Designing a minibinder against a Lachnospiraceae HTH crp-type protein

The target is an HTH crp-type domain-containing protein from Lachnospiraceae.

Target sequence: MIEEKELDLFLTDNYKVLSLMNKPCYLVGGTYTSITQKEIADALGFNIMKANSIIKRLIEMGYVHAIEKHRGRYIVTEKAKAIIEKIER

Starting binder, our first reference: MSEEDREILELLKRLVRYAKRRLREEESSGDADPQAIKEYRERYHRLNKAVEREMRESESEESEEEG

The two are predicted to dock like this:
């Protein structure tokens, strides 16, 4: 059963954050790394507290993991990537 | 269809219903923000198209009466 708080993560500002974090930032060839909380806030015009709140909910629901060795950097889970792909295909 | 794809489709179906309700709520609000309504409408439209596509691919049918 999927609660509305989880569904809300795929709407409006929440989804803007998730979608932005899911942009390809690959280290194959050393091109990009994961986007930071501050970069998310700056890109979307959010204050940092709003970005932090959204990211915490994404982590709570299993759509994002914090990268332990890189404070303030995150990875989108395979579960979230599969959902985003079906939304945007 | 894989079990994962079925679970995602169920999530998307619920998300479409939720998005439609949220859009209606924003449209009914006395202090509705036009930009928020536009964003809810765009998101609902994209989600609805995604569900329709996934259902069509998982089944052989569909006719729709909704324009």
């Amino acid at each position: 059963m999927i609660e509305e708080k989880e569904l809300d993560l795929f709407l409006t500002d929440n989804y803007k954050v998730l979608s932005l974090m899911n942009k390809p930032c690959y280290l194959v060839g050393g091109t990009y790394t994961s986007i930071t909380q501050k970069e998310i806030a700056d890109a979307l015009g959010f204050n940092i507290m709003k970005a932090n709140s959204i990211i915490k909910r994404l982590i709570e629901m299993g759509y994002v993991h914090a990268i332990e060795k890189h404070r303030g950097r995150y990875i989108v889970t395979e579960k979230a990537k599969a959902i985003i792909e079906k939304i945007e295909r | 269809m894989s079990e994962e794809d079925r679970e995602i489709l169920e999530l998307l179906k619920r998300l479409v219903r939720y998005a439609k309700r949220r859009l209606r709520e924003e449209e009914s609000s006395g202090d509705a923000d036009p930009q928020a309504i536009k964003e809810y409408r765009e998101r609902y439209h994209r989600l609805n198209k995604a569900v329709e596509r996934e259902m069509r691919e998982s089944e052989s049918e569909e006719s729709e009466e909704e324009g």

All structures and binding effects here are computed predictions, and experiments might show something different.

1. Problem: What happens if we change the binder's A to I at position 19, R to Y at position 46 and R to D at position 53? Solution: Predicted affinity decreases sharply. In helix 2, R53 hydrogen bonds to the backbone of target K86 and R89, whereas the shorter D53 finds no lasting partner. Y46 largely loses contact with target I87, while I19, in helix 1, still meets target L11. The helix 2 losses are the likelier cause, and the reference stays.

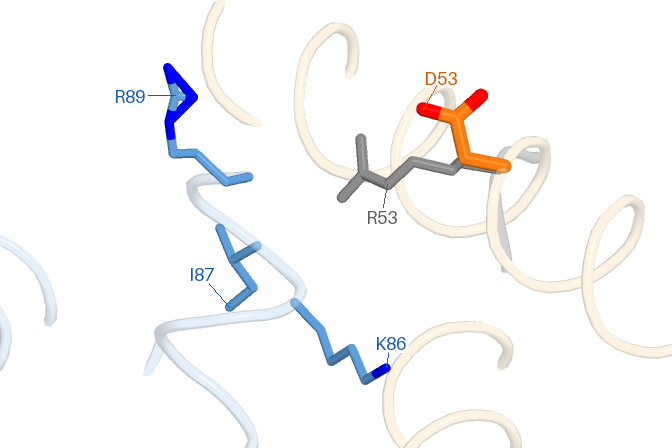
R to D at position 53 beside target K86, I87 and R89, with the old side chain gray, the new one orange and target residues blue. Here and below, any dashes link polar atoms that lie close in one sampled model; only those that persist from model to model count as bonds in the text.

2. Problem: How about R to K at position 14, A to S at position 19 and E to K at position 54? Solution: The calculation strongly disfavors this design. K14 gains a salt bridge to target E3 but gives up arginine's packing and backbone hydrogen bond with target I2, and S19 only grazes target L11. K54 replaces salt bridges to target K86 and R89 with a probably repulsive positive charge near K86.

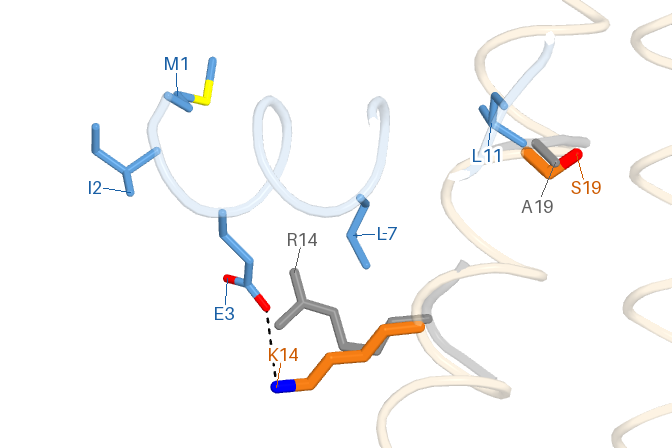
R to K at position 14 and A to S at position 19, with target I2, E3, L7 and L11.

3. Problem: What follows from I to V at position 8, R to H at position 46 and E to D at position 54? Solution: Predicted binding is reduced. V8 retains target A82, I83 and K86, and H46 adds a hydrogen bond to the backbone of target I87. However, the shorter D54 no longer reaches target R89, and binder D5 loses its salt bridge to target K86. These losses may outweigh the gain.

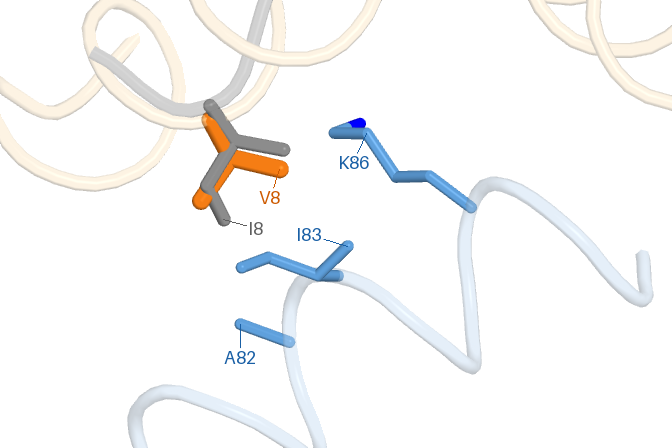
I to V at position 8, with target A82, I83 and K86.

4. Problem: Suppose we change R to W at position 14, L to A at position 15 and L to M at position 47? Solution: The predicted effect is strongly negative. Binder L15 rests against target L7, F10 and L11, a hydrophobic patch that alanine scarcely reaches, which plausibly costs much. W14 also loses the hydrogen bond to target I2, and M47 shifts from target I87 to F10.

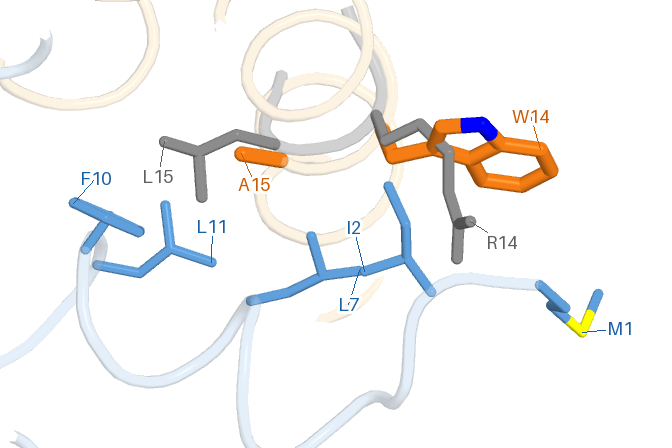
R to W at position 14 and L to A at position 15, with target I2, L7, F10 and L11.

5. Problem: What do you expect from D to F at position 5, L to F at position 47 and A to L at position 50? Solution: Predicted binding is greatly reduced, and the binder cannot be placed reliably. In the reference, D5 pairs with target K86, while L47 and A50 both touch target I87. Enlarging these two neighbors together may crowd that spot.

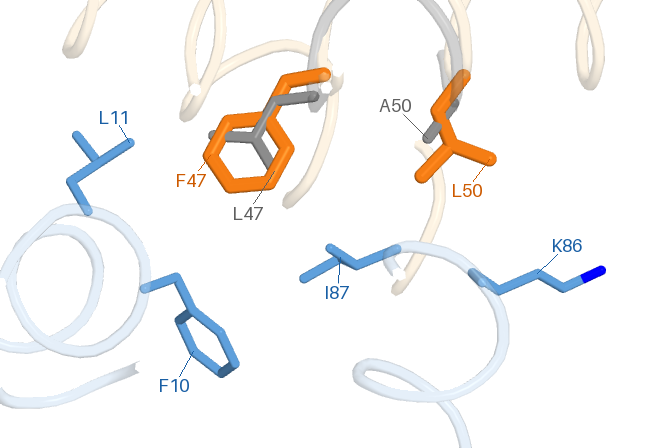
L to F at position 47 and A to L at position 50, with target F10, K86 and I87.

6. Problem: How does the binder fare with R to L at position 43, R to Y at position 46 and E to Y at position 54? Solution: It is heavily disfavored by the calculation, which yields no trustworthy complex. The reference uses R43 against target L11 and Y15, R46 against target I87, and E54 against target K86 and R89. Helix 2 loses three charged side chains at once, and we cannot tell which matters.

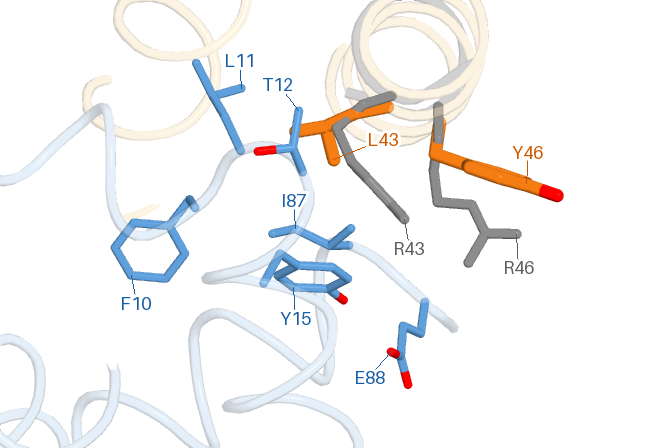
R to L at position 43 and R to Y at position 46, with target L11, Y15 and I87.

7. Problem: What about D to Y at position 5, E to Y at position 39 and A to M at position 50? Solution: Predicted affinity decreases greatly. Y5 touches target K86 without the old salt bridge, and Y39 trades a salt bridge to target K16 for packing and a backbone hydrogen bond at target T12. M50 keeps target I87, but binder I8 separates from target A82 and K86. The added bulk may unsettle the fit.

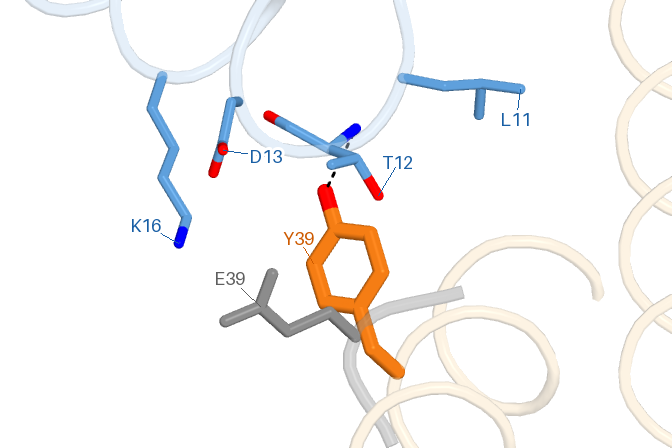
E to Y at position 39, with target T12, D13 and K16.

8. Problem: Where do L to Y at position 12, L to M at position 15 and E to Q at position 54 lead? Solution: The predicted effect is large and negative, with the binding arrangement left uncertain. The original leucines cover target I87, L7, F10 and L11, and their replacements may fit that surface less well. Neutral glutamine also cannot reproduce the salt bridges of binder E54.

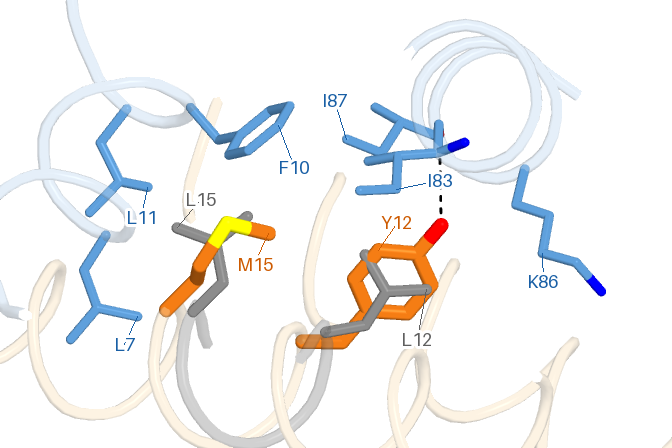
L to M at position 15 and L to Y at position 12, with target L7, F10, L11 and I87.

9. Problem: What if we change Y to H at position 18, E to N at position 39 and A to E at position 50? Solution: Predicted binding is much reduced, and no dependable structure emerges. Binder Y18 lies across target E4, L7, D8 and L11 and hydrogen bonds to D8, a reach histidine probably lacks. N39 removes the charge that pairs with target K16, while E50 would put a charge beside hydrophobic target I87.

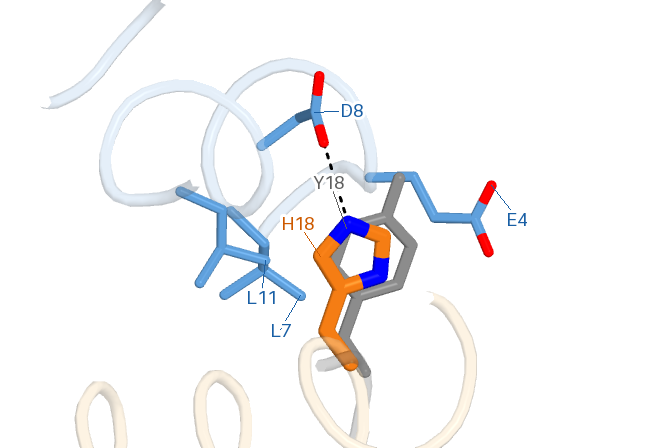
Y to H at position 18, with target E4, L7, D8 and L11.

10. Problem: How do I to V at position 8, L to Y at position 15 and R to K at position 22 compare with the reference? Solution: They are strongly disfavored by the calculation. Y15 hydrogen bonds to target Y63 but leaves target L11, and V8 retains only target I83. K22 exchanges a salt bridge to target D8 for contact with target L11. The new hydrogen bond apparently cannot offset the disturbed packing.

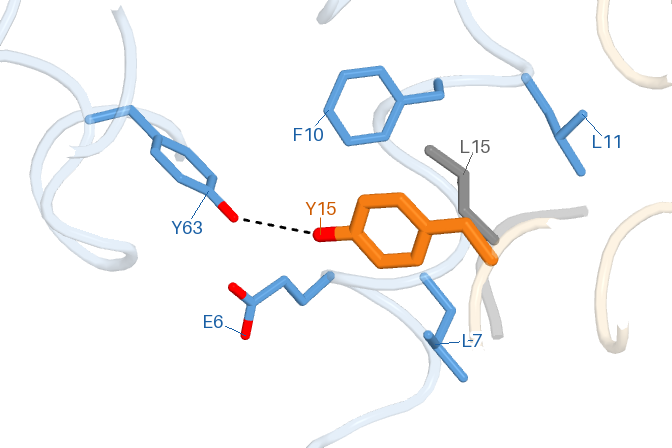
L to Y at position 15, with target L7, F10, L11 and Y63.

11. Problem: What comes of L to I at position 11, L to Y at position 15 and E to D at position 39? Solution: Predicted affinity decreases steeply, and the model cannot settle where the binder sits. In the reference, binder L11 contacts target I2 and I83, one helical turn from binder L15. Reshaping both leucines may spoil this hydrophobic face, and the shorter D39 may struggle to reach target K16.

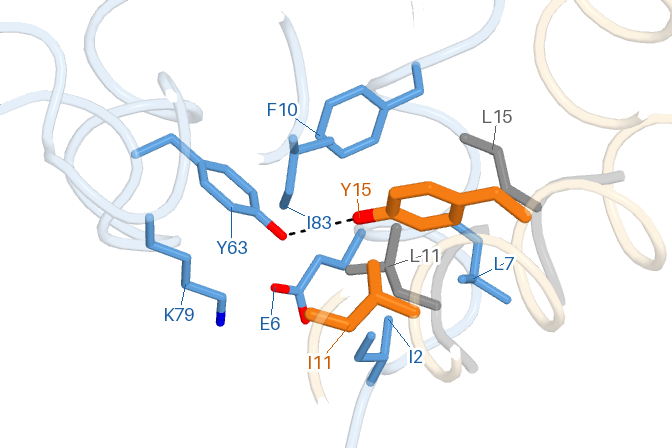
L to Y at position 15 and L to I at position 11, with target I2, L7, F10 and I83.

12. Problem: What happens with R to Q at position 14, R to H at position 43 and E to F at position 54? Solution: Predicted binding is improved, and this design becomes the reference. Q14 preserves arginine's contacts, including the hydrogen bond to the backbone of target I2, and adds target M1. H43 stays against target L11 and Y15 while gaining a hydrogen bond to the backbone of target F10. F54 lies against target K86, although the salt bridges from binder positions 54 and 5 disappear. Packing and backbone hydrogen bonds seem able to compensate, but no single substitution can be credited.

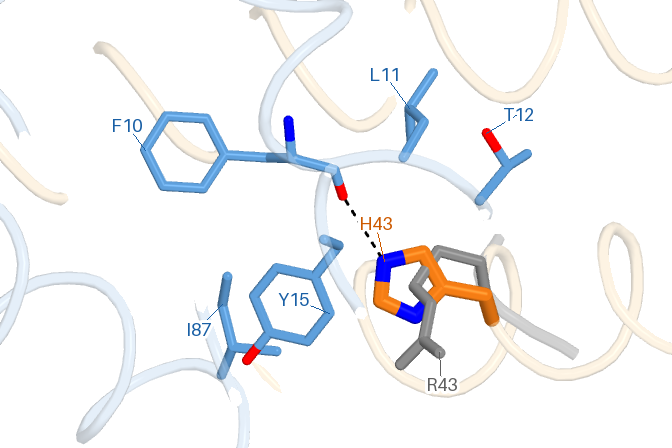
R to H at position 43, with target F10, L11 and Y15.

13. Problem: From this reference, what do L to A at position 15, R to P at position 22 and L to I at position 47 do? Solution: Their predicted effect is strongly negative. A15 retains only target F10, and I47 moves from target I87 to F10. P22 loses the salt bridge to target D8 and may distort helix 1, since proline lacks a backbone hydrogen bond donor. Consistent with that, binder Q14 and R21 lose their polar links to target I2 and E4.

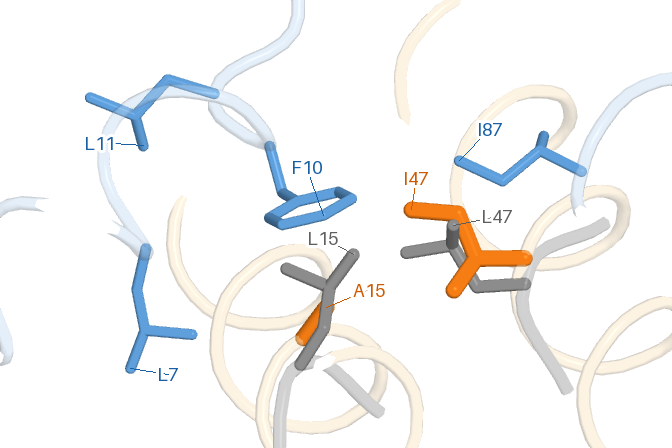
L to A at position 15 and L to I at position 47, with target L7, F10, L11 and I87.

14. Problem: Suppose we change Q to W at position 14, H to I at position 43 and R to W at position 46? Solution: The calculation heavily disfavors the design and gives no reliable placement. Isoleucine's side chain cannot make the hydrogen bond from H43 to target F10, and tryptophan already fails to keep the bond to target I2 in design 4. W46 might also crowd target I87.

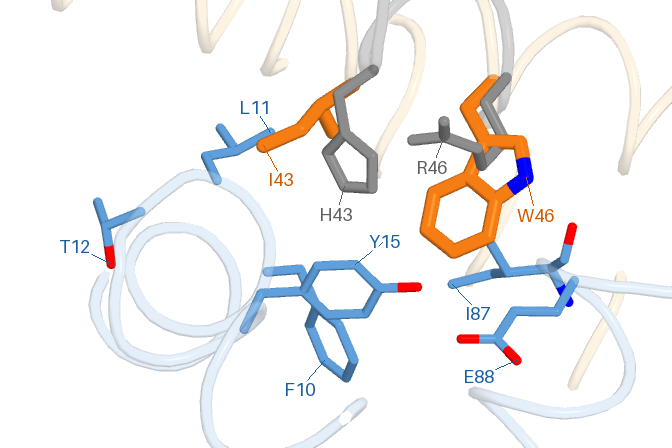
H to I at position 43 and R to W at position 46, with target F10, Y15 and I87.

15. Problem: What do you expect from K to R at position 20, R to K at position 22 and Y to R at position 40? Solution: Predicted affinity increases, so all three substitutions enter the reference. Position 20 has no persistent target contact before or after. K22 loses the salt bridge to target D8, R40 keeps target T12 but not L11, and binder I8 leaves target K86. These contacts do not explain the gain.

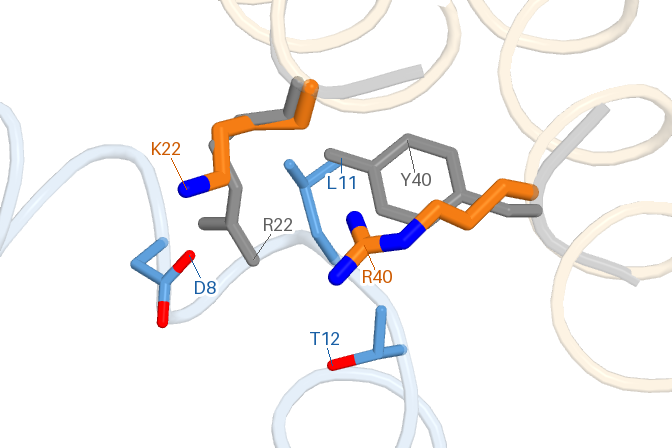
Y to R at position 40 and R to K at position 22, with target D8, L11 and T12.

16. Problem: How about E to N at position 10, L to Y at position 15 and E to A at position 59? Solution: Predicted binding is greatly reduced. Positions 10 and 59 have no stable target partners in either design, so suspicion falls on Y15. It loses target L11, while binder I8 leaves target A82 and I83 and binder Q14 leaves target L7. The larger ring may displace helix 1.

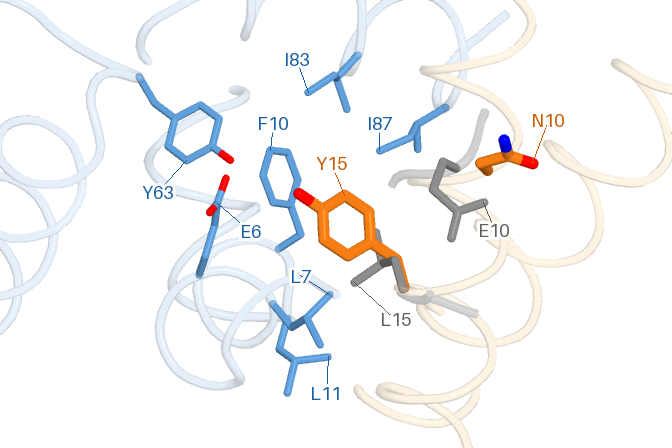
L to Y at position 15 and E to N at position 10, with target L7, F10, L11 and I83.

17. Problem: What follows from L to Y at position 15, E to D at position 52 and G to Q at position 67? Solution: Predicted affinity decreases sharply. Of these positions, only 15 engages the target. Tyrosine again trades target L11 for a hydrogen bond to target Y63, while binder Q14, A19 and R40 lose target L7, L11 and T12, respectively. Leucine's shape appears to matter more than an added polar bond.

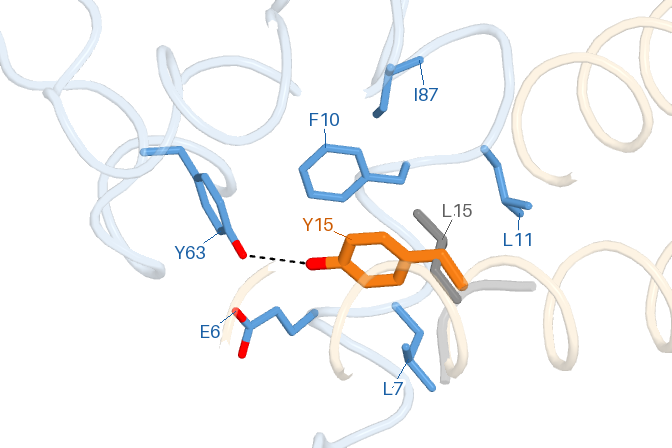
L to Y at position 15, with target L7, F10, L11 and Y63.

The best design overall is design 15, whose predicted binding is greatly improved over the start and whose interface is modelled with confidence. It carries Q14, H43 and F54 from design 12, together with R20, K22 and R40.

Final sequence: MSEEDREILELLKQLVRYARRKLREEESSGDADPQAIKERREHYHRLNKAVERFMRESESEESEEEG

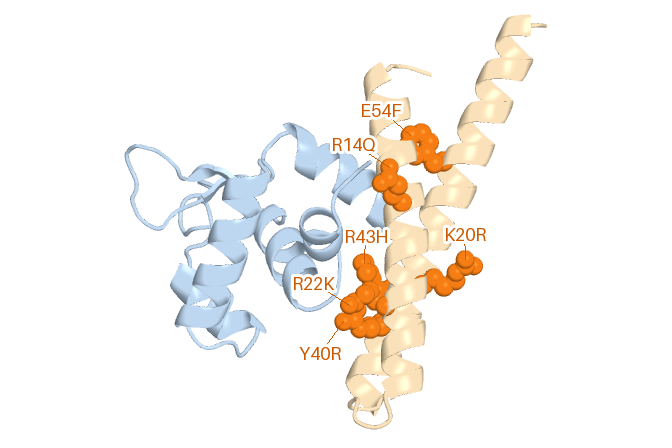
The final complex, with the target pale blue, the binder pale orange and side chains that differ from the start as orange spheres.

So what does this target want from a binder? The predictions favor a closely fitted aliphatic face on helix 1, where binder I8, L11, L12 and L15 cover target I2, L7, F10, L11, A82, I83 and I87. Leucine at position 15 has the most support: every design with alanine, methionine or tyrosine there is strongly disfavored, though each carries other substitutions too. On helix 2, the favored designs keep R46, L47 and a small A50 around target I87.

Around this core, the predictions favor polar side chains that both pack and hydrogen bond. Binder Q14, H43 and R53 reach the target's backbone, and Y18 reaches target D8. Salt bridges remain from binder R21, E39 and E57 to target E4, K16 and R89, respectively, whereas those from positions 5, 22 and 54 appear dispensable in a suitable combination. The calculations argue against resizing position 15, adding bulk around target I87, and placing proline at position 22, an aliphatic residue at position 43 or a positive charge at position 54. Each of these cautions is inferred from substitutions made in groups.